Mutating a nanobody against a bacterial transcriptional regulator

The target was a bacterial transcriptional regulator with C-terminal CBS domains, possibly represented here by a single domain.

Target sequence: MKITLPALKIALSTNIKRLRKEQGISQEKLALKADIDRSYMSEVERCLANPSIEALLKIGNALEVTPCELLQLGKKRS

Starting nanobody, numbered sequentially along the chain: QVQLQESGGGLVQPGGSLRLSCAASGSISEILIMGWYRQDPGKGRELVALIYLDGTLEYAGSVKGRFTISRDNAKNTVYLEMSSLKPEDTAVYYCNAAADLDEFTTEEFWGQGTQVTVSS

Nothing was measured in the laboratory; all structures and effects on binding were computed.

The first mutant carried F104H, in CDR3 of the binder, where F104 packed against target R20 and K21. Its predicted consequence was that binding worsened. H104 kept the contact with K21 but lost the one with R20. The smaller, more polar ring probably covered the long aliphatic stems of these basic residues less well. The starting design remained the running best.

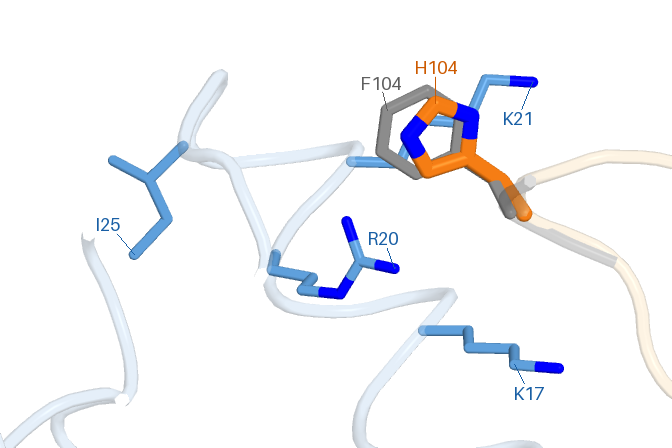
F104H beside target K17, R20, K21 and I25, with the old side chain in gray, the new one in orange and target residues in blue. Only one of the repeated predictions is pictured each time, with dashes for its possible hydrogen bonds; only those that persist from model to model count as bonds in the text.

The mutation L50M changed a CDR2 residue that rested on target P6. Placed in the running best, it appeared favorable to predicted binding. M50 still touched P6, and binder I33 and L47 now joined it there, while binder Y37 packed against target T4. Binder I33 lost its contact with target C47, and binder L53 eased away from target R46. The flexible methionine may have let a nonpolar cluster close around the proline ring. This mutant became the running best.

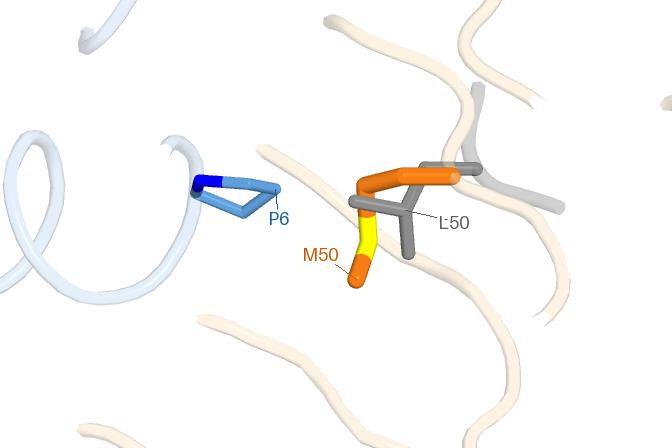
L50M next to target P6.

F104Y returned to the ring lying against target R20 and K21. With this mutation, computed binding stayed about where it was. Y104 preserved both contacts and added a hydrogen bond to the backbone of target I25, and binder E103 formed a salt bridge with R20. Taken with the histidine result, this suggested that the six-membered ring mattered and the extra polar contacts added little. The mutation was not kept.

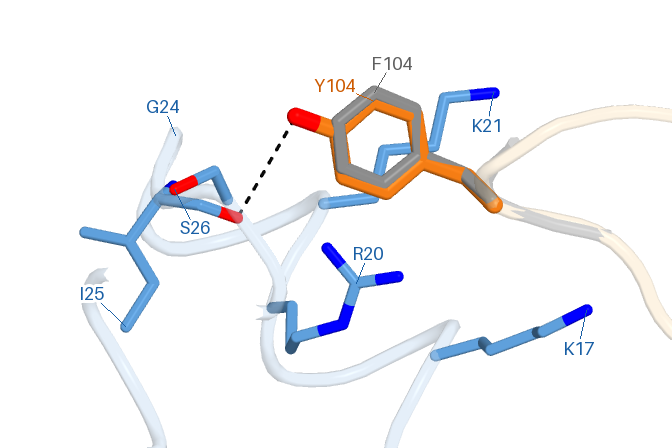
F104Y among target K17, R20, K21, G24, I25 and S26.

D102S altered a CDR3 aspartate that only grazed target K17. It left the modelled hold on the target essentially as it was. Serine brushed K17 just as lightly, so the negative charge here seemed to contribute little. The running best retained D102.

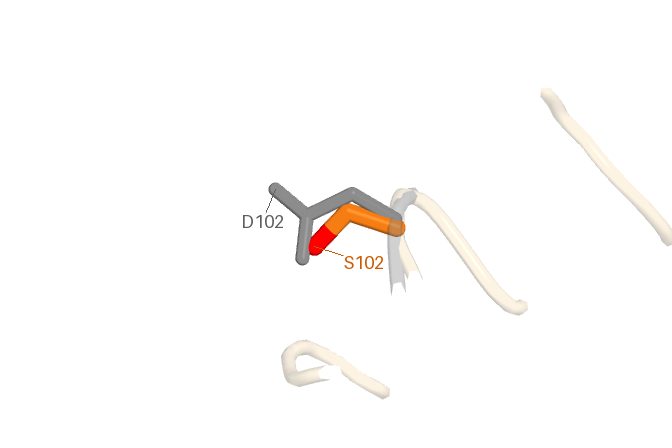
D102S, with no target residue near enough to be drawn.

T105E, also in CDR3, replaced another residue in marginal contact with target K17. Incorporating it did not appreciably alter predicted affinity. The glutamate remained at the fringe of K17 and formed no salt bridge, a reminder that opposite charges can be neighbors without pairing. T105 was retained.

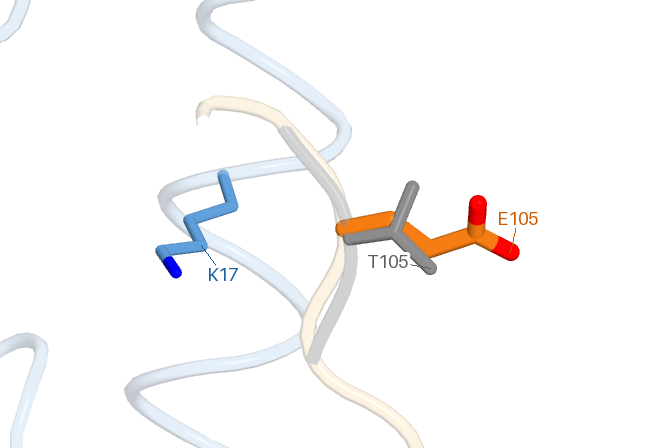
T105E near target K17.

E58G removed a CDR2 side chain that packed against target P6. Binding, as computed, weakened. Glycine made no lasting contact with the target, and binder T106 lost a hydrogen bond to target S13. New contacts from binder I33 to target C47 and from binder E103 to target R20 evidently did not compensate. The methylene groups of E58 had probably formed part of the enclosure around the proline, and the running best kept them.

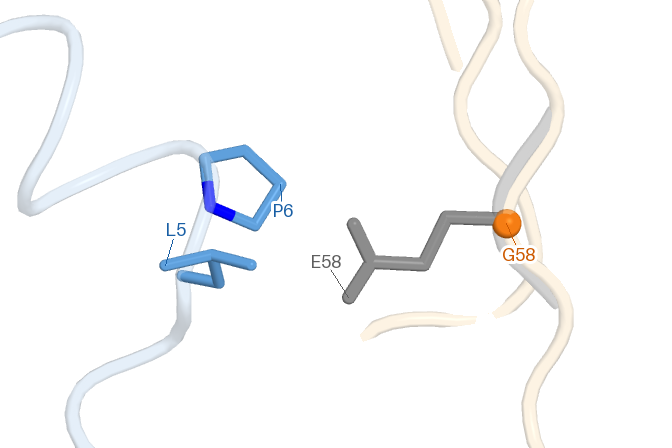
E58G beside target L5 and P6.

D102Y put an aromatic ring in place of the aspartate at the edge of target K17. In the running best, it proved unfavorable to predicted binding. Y102 found no steady partner, and although binder T106 gained packing on target T14, it lost its hydrogen bond to S13. Binder E103 lost its backbone hydrogen bond to target R20, and F104 no longer packed on that arginine. Since serine had been tolerated, the likely cause was bulk that disturbed the loop. The mutation was dropped.

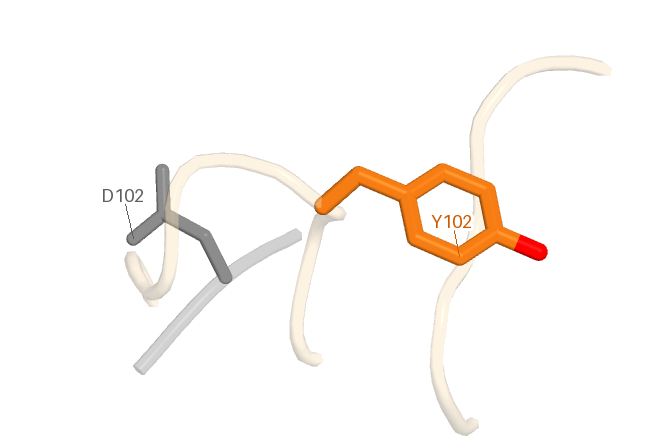
D102Y, with the old binder laid onto the new pose and no target residue close enough to be drawn.

The next mutant combined Y52E+F104Y. Binder Y52, in CDR2, packed along target K9, and F104 lay against R20 and K21. For this pair, predicted binding got much worse. E52 formed a salt bridge with K9 and Y104 kept the packing of the phenylalanine, but binder Y37 and L47 lost their packing on target T4 and P6, respectively. Because F104Y alone had been neutral in the same background, Y52E was the probable cause. An exposed ion pair, which competes with water, apparently could not replace a ring lying along the lysine. Neither mutation was kept.

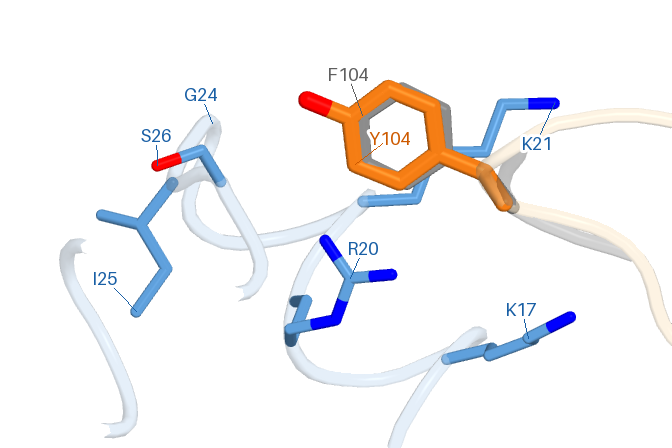
F104Y in the Y52E+F104Y mutant, with target K17, R20, K21, G24, I25 and S26.

E107D shortened a CDR3 residue that formed a salt bridge with target R77. The predicted grip on the target was about the same as that of the running best. D107 had no stable contact, while binder E103 paired with target R20. Either the bridge to R77, near the end of the target chain, was worth little, or the new pairing offset its loss. E107 stayed.

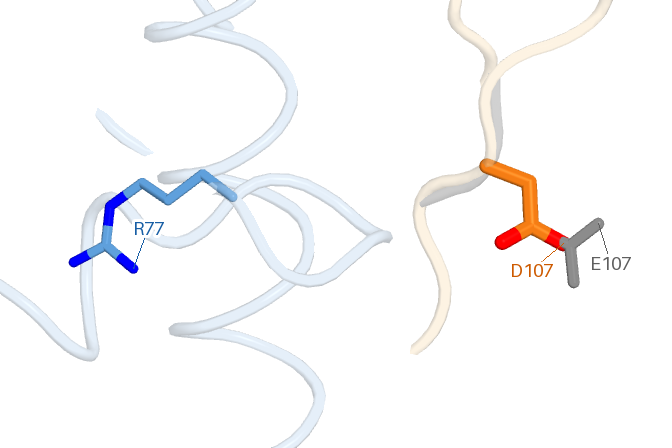
E107D near target R77.

In L53I+A98G, the CDR2 leucine had only skimmed target R46 and L48, and the alanine at the base of CDR3 had packed on target I10. Incorporating the pair boosted predicted affinity. I53 packed against L48, G98 made only faint contact with I10, and binder L32, I33 and Y52 all gained contact with target C47. The branched isoleucine may have fitted L48 better, or removing the methyl group may have let the surfaces approach more closely. Neither mutation was tested alone, so the credit could not be divided. Both entered the running best.

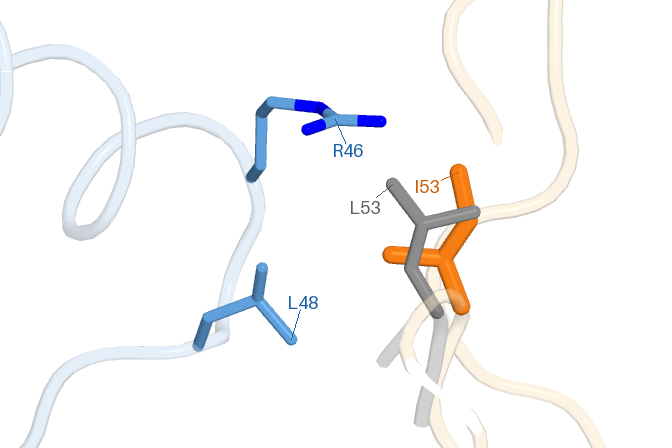
L53I in the L53I+A98G mutant, beside target R46 and L48.

G98T gave a side chain to the glycine that lay just within reach of target I10. The computed consequence was a steep fall in binding. T98 packed on I10 and binder Y52 reached target P6, but three contacts disappeared: binder L32 with target C47, binder I33 with P6, and the hydrogen bond from binder Y37 to target T4. The threonine seemed to act as a wedge between the two surfaces, and G98 was retained.

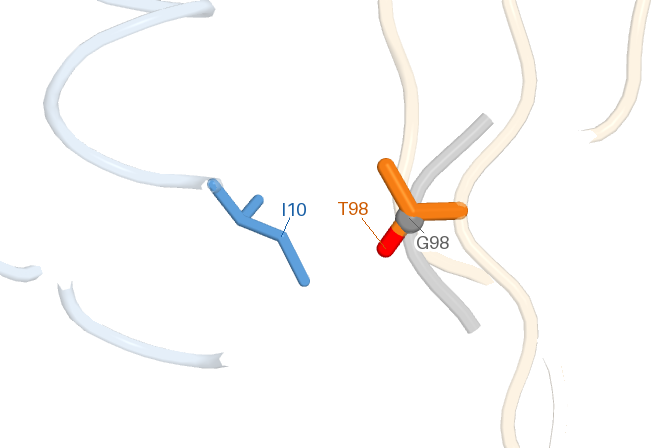
G98T against target I10.

G98L placed a larger, wholly nonpolar side chain at the same glycine facing target I10. This appeared highly unfavorable to modelled binding. Leucine packed on I10, and the same three contacts were lost. Similar results from a polar and a nonpolar residue pointed to lack of room as the cause, with one local contact gained at the expense of several others. The running best was unchanged.

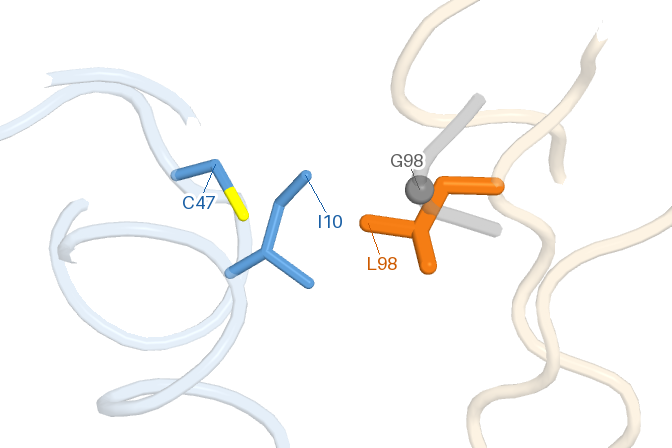
G98L beside target I10 and C47.

D54I replaced a CDR2 aspartate that packed against target L48. Here, predicted binding got worse. I54 also packed on L48, and the only contact lost was between binder Y52 and target C47. The contacts did not readily explain the decline, though aspartate often suits tight turns that accommodate isoleucine poorly. D54 was kept.

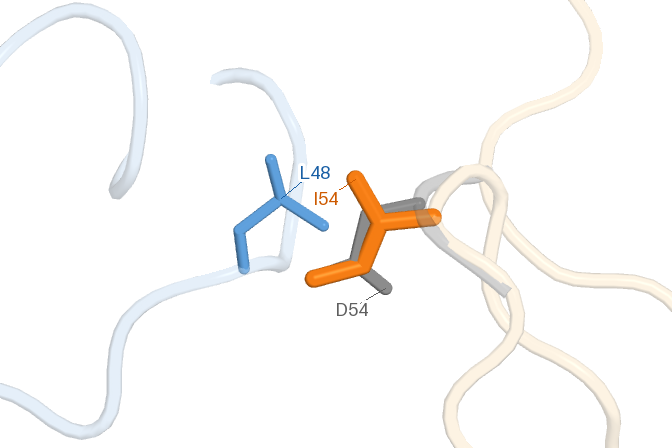
D54I next to target L48.

D100Y changed the CDR3 aspartate that formed a salt bridge with target K17. It left the computed hold on the target far looser than that of the running best. Y100 packed against K17 but could not balance its charge, and binder Y52 again lost target C47. Unlike the marginal positions 102 and 105, this one seemed to supply an important charge partner for the lysine, although the added bulk may also have hurt. The mutation was discarded.

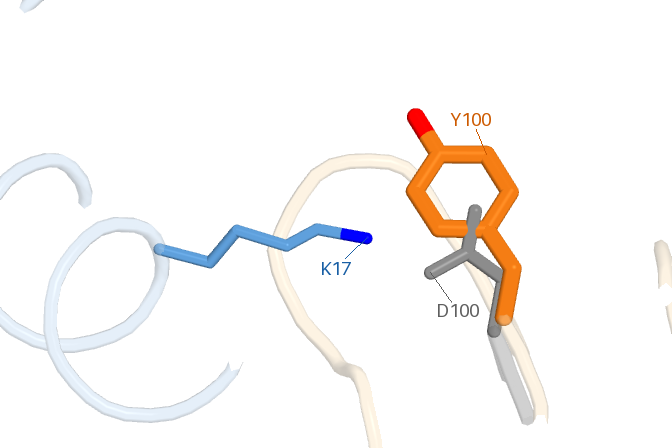
D100Y against target K17.

S29F+E103D paired a mutation in CDR1 with one in CDR3. Binder S29 had no steady target contact, whereas E103 held target R20 through both a backbone hydrogen bond and a salt bridge. Incorporating the two made little difference to predicted affinity. F29 found no partner, and D103 preserved both interactions, suggesting that either acid could serve R20. The contact of binder Y52 with target C47 was lost here too, so it was probably not decisive. Neither mutation was carried forward.

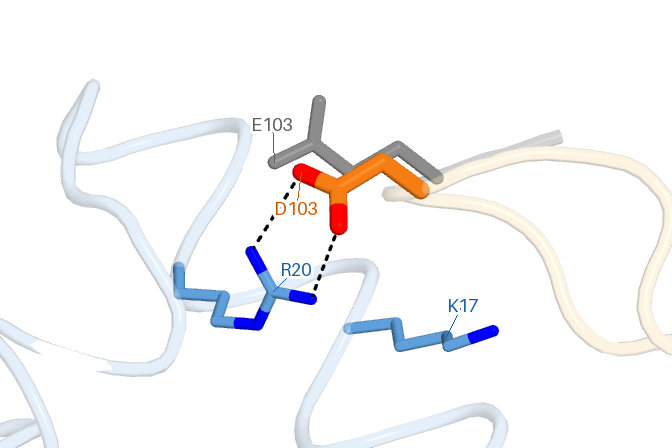
E103D in the S29F+E103D mutant, with target K17 and R20.

S29R put a long, basic side chain in place of the same unengaged CDR1 serine. Predicted binding improved. R29 lay near target K17, a like charge that would ordinarily repel it, and binder Y52 lost its contact with target C47. These contacts did not account for the gain. The mutant became the running best.

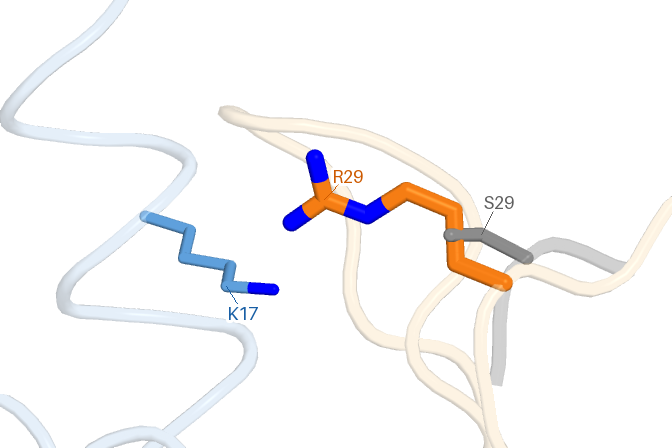
S29R near target K17.

The best design overall thus carried S29R+L50M+L53I+A98G. It was predicted to bind far better than the starting nanobody, and its interface was modelled with confidence.

Final sequence: QVQLQESGGGLVQPGGSLRLSCAASGSIREILIMGWYRQDPGKGRELVAMIYIDGTLEYAGSVKGRFTISRDNAKNTVYLEMSSLKPEDTAVYYCNAGADLDEFTTEEFWGQGTQVTVSS

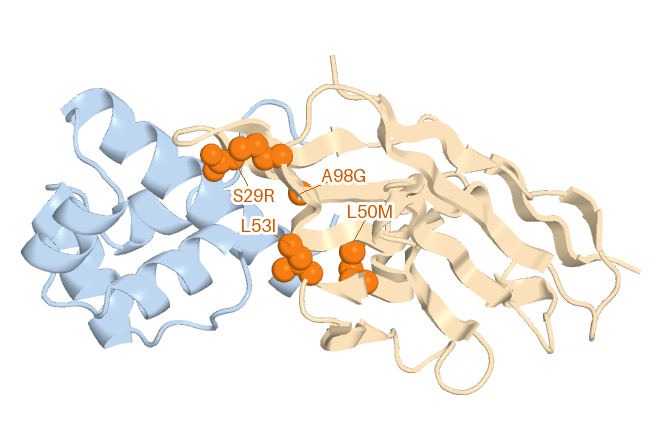
The final complex, with the target in pale blue, the binder in pale orange and side chains that differ from the start as orange spheres.

The predictions favored a binder that enclosed target P6 with I33, L47, M50 and the stem of E58, with Y37 hydrogen-bonded to target T4 and the ring of Y52 along target K9. Opposite target I10 they favored very little bulk, with glycine at binder position 98 in the best design. Around target R46, C47 and L48, the favored arrangement combined a salt bridge from E30 with packing by L32, I33, I53 and D54. Along the target helix bearing S13 through K21, it used hydrogen bonds from T106, aspartate at position 100 for K17, either acid at 103 for R20, and phenylalanine or tyrosine at 104 across R20 and K21. Arginine was preferred at binder position 29 for no evident reason, while 105 and 107 tolerated the changes tried. The predictions argued against threonine or leucine at 98, tyrosine at 100 or 102, histidine at 104, isoleucine at 54, glycine at 58, and trading the ring at 52 for a salt bridge.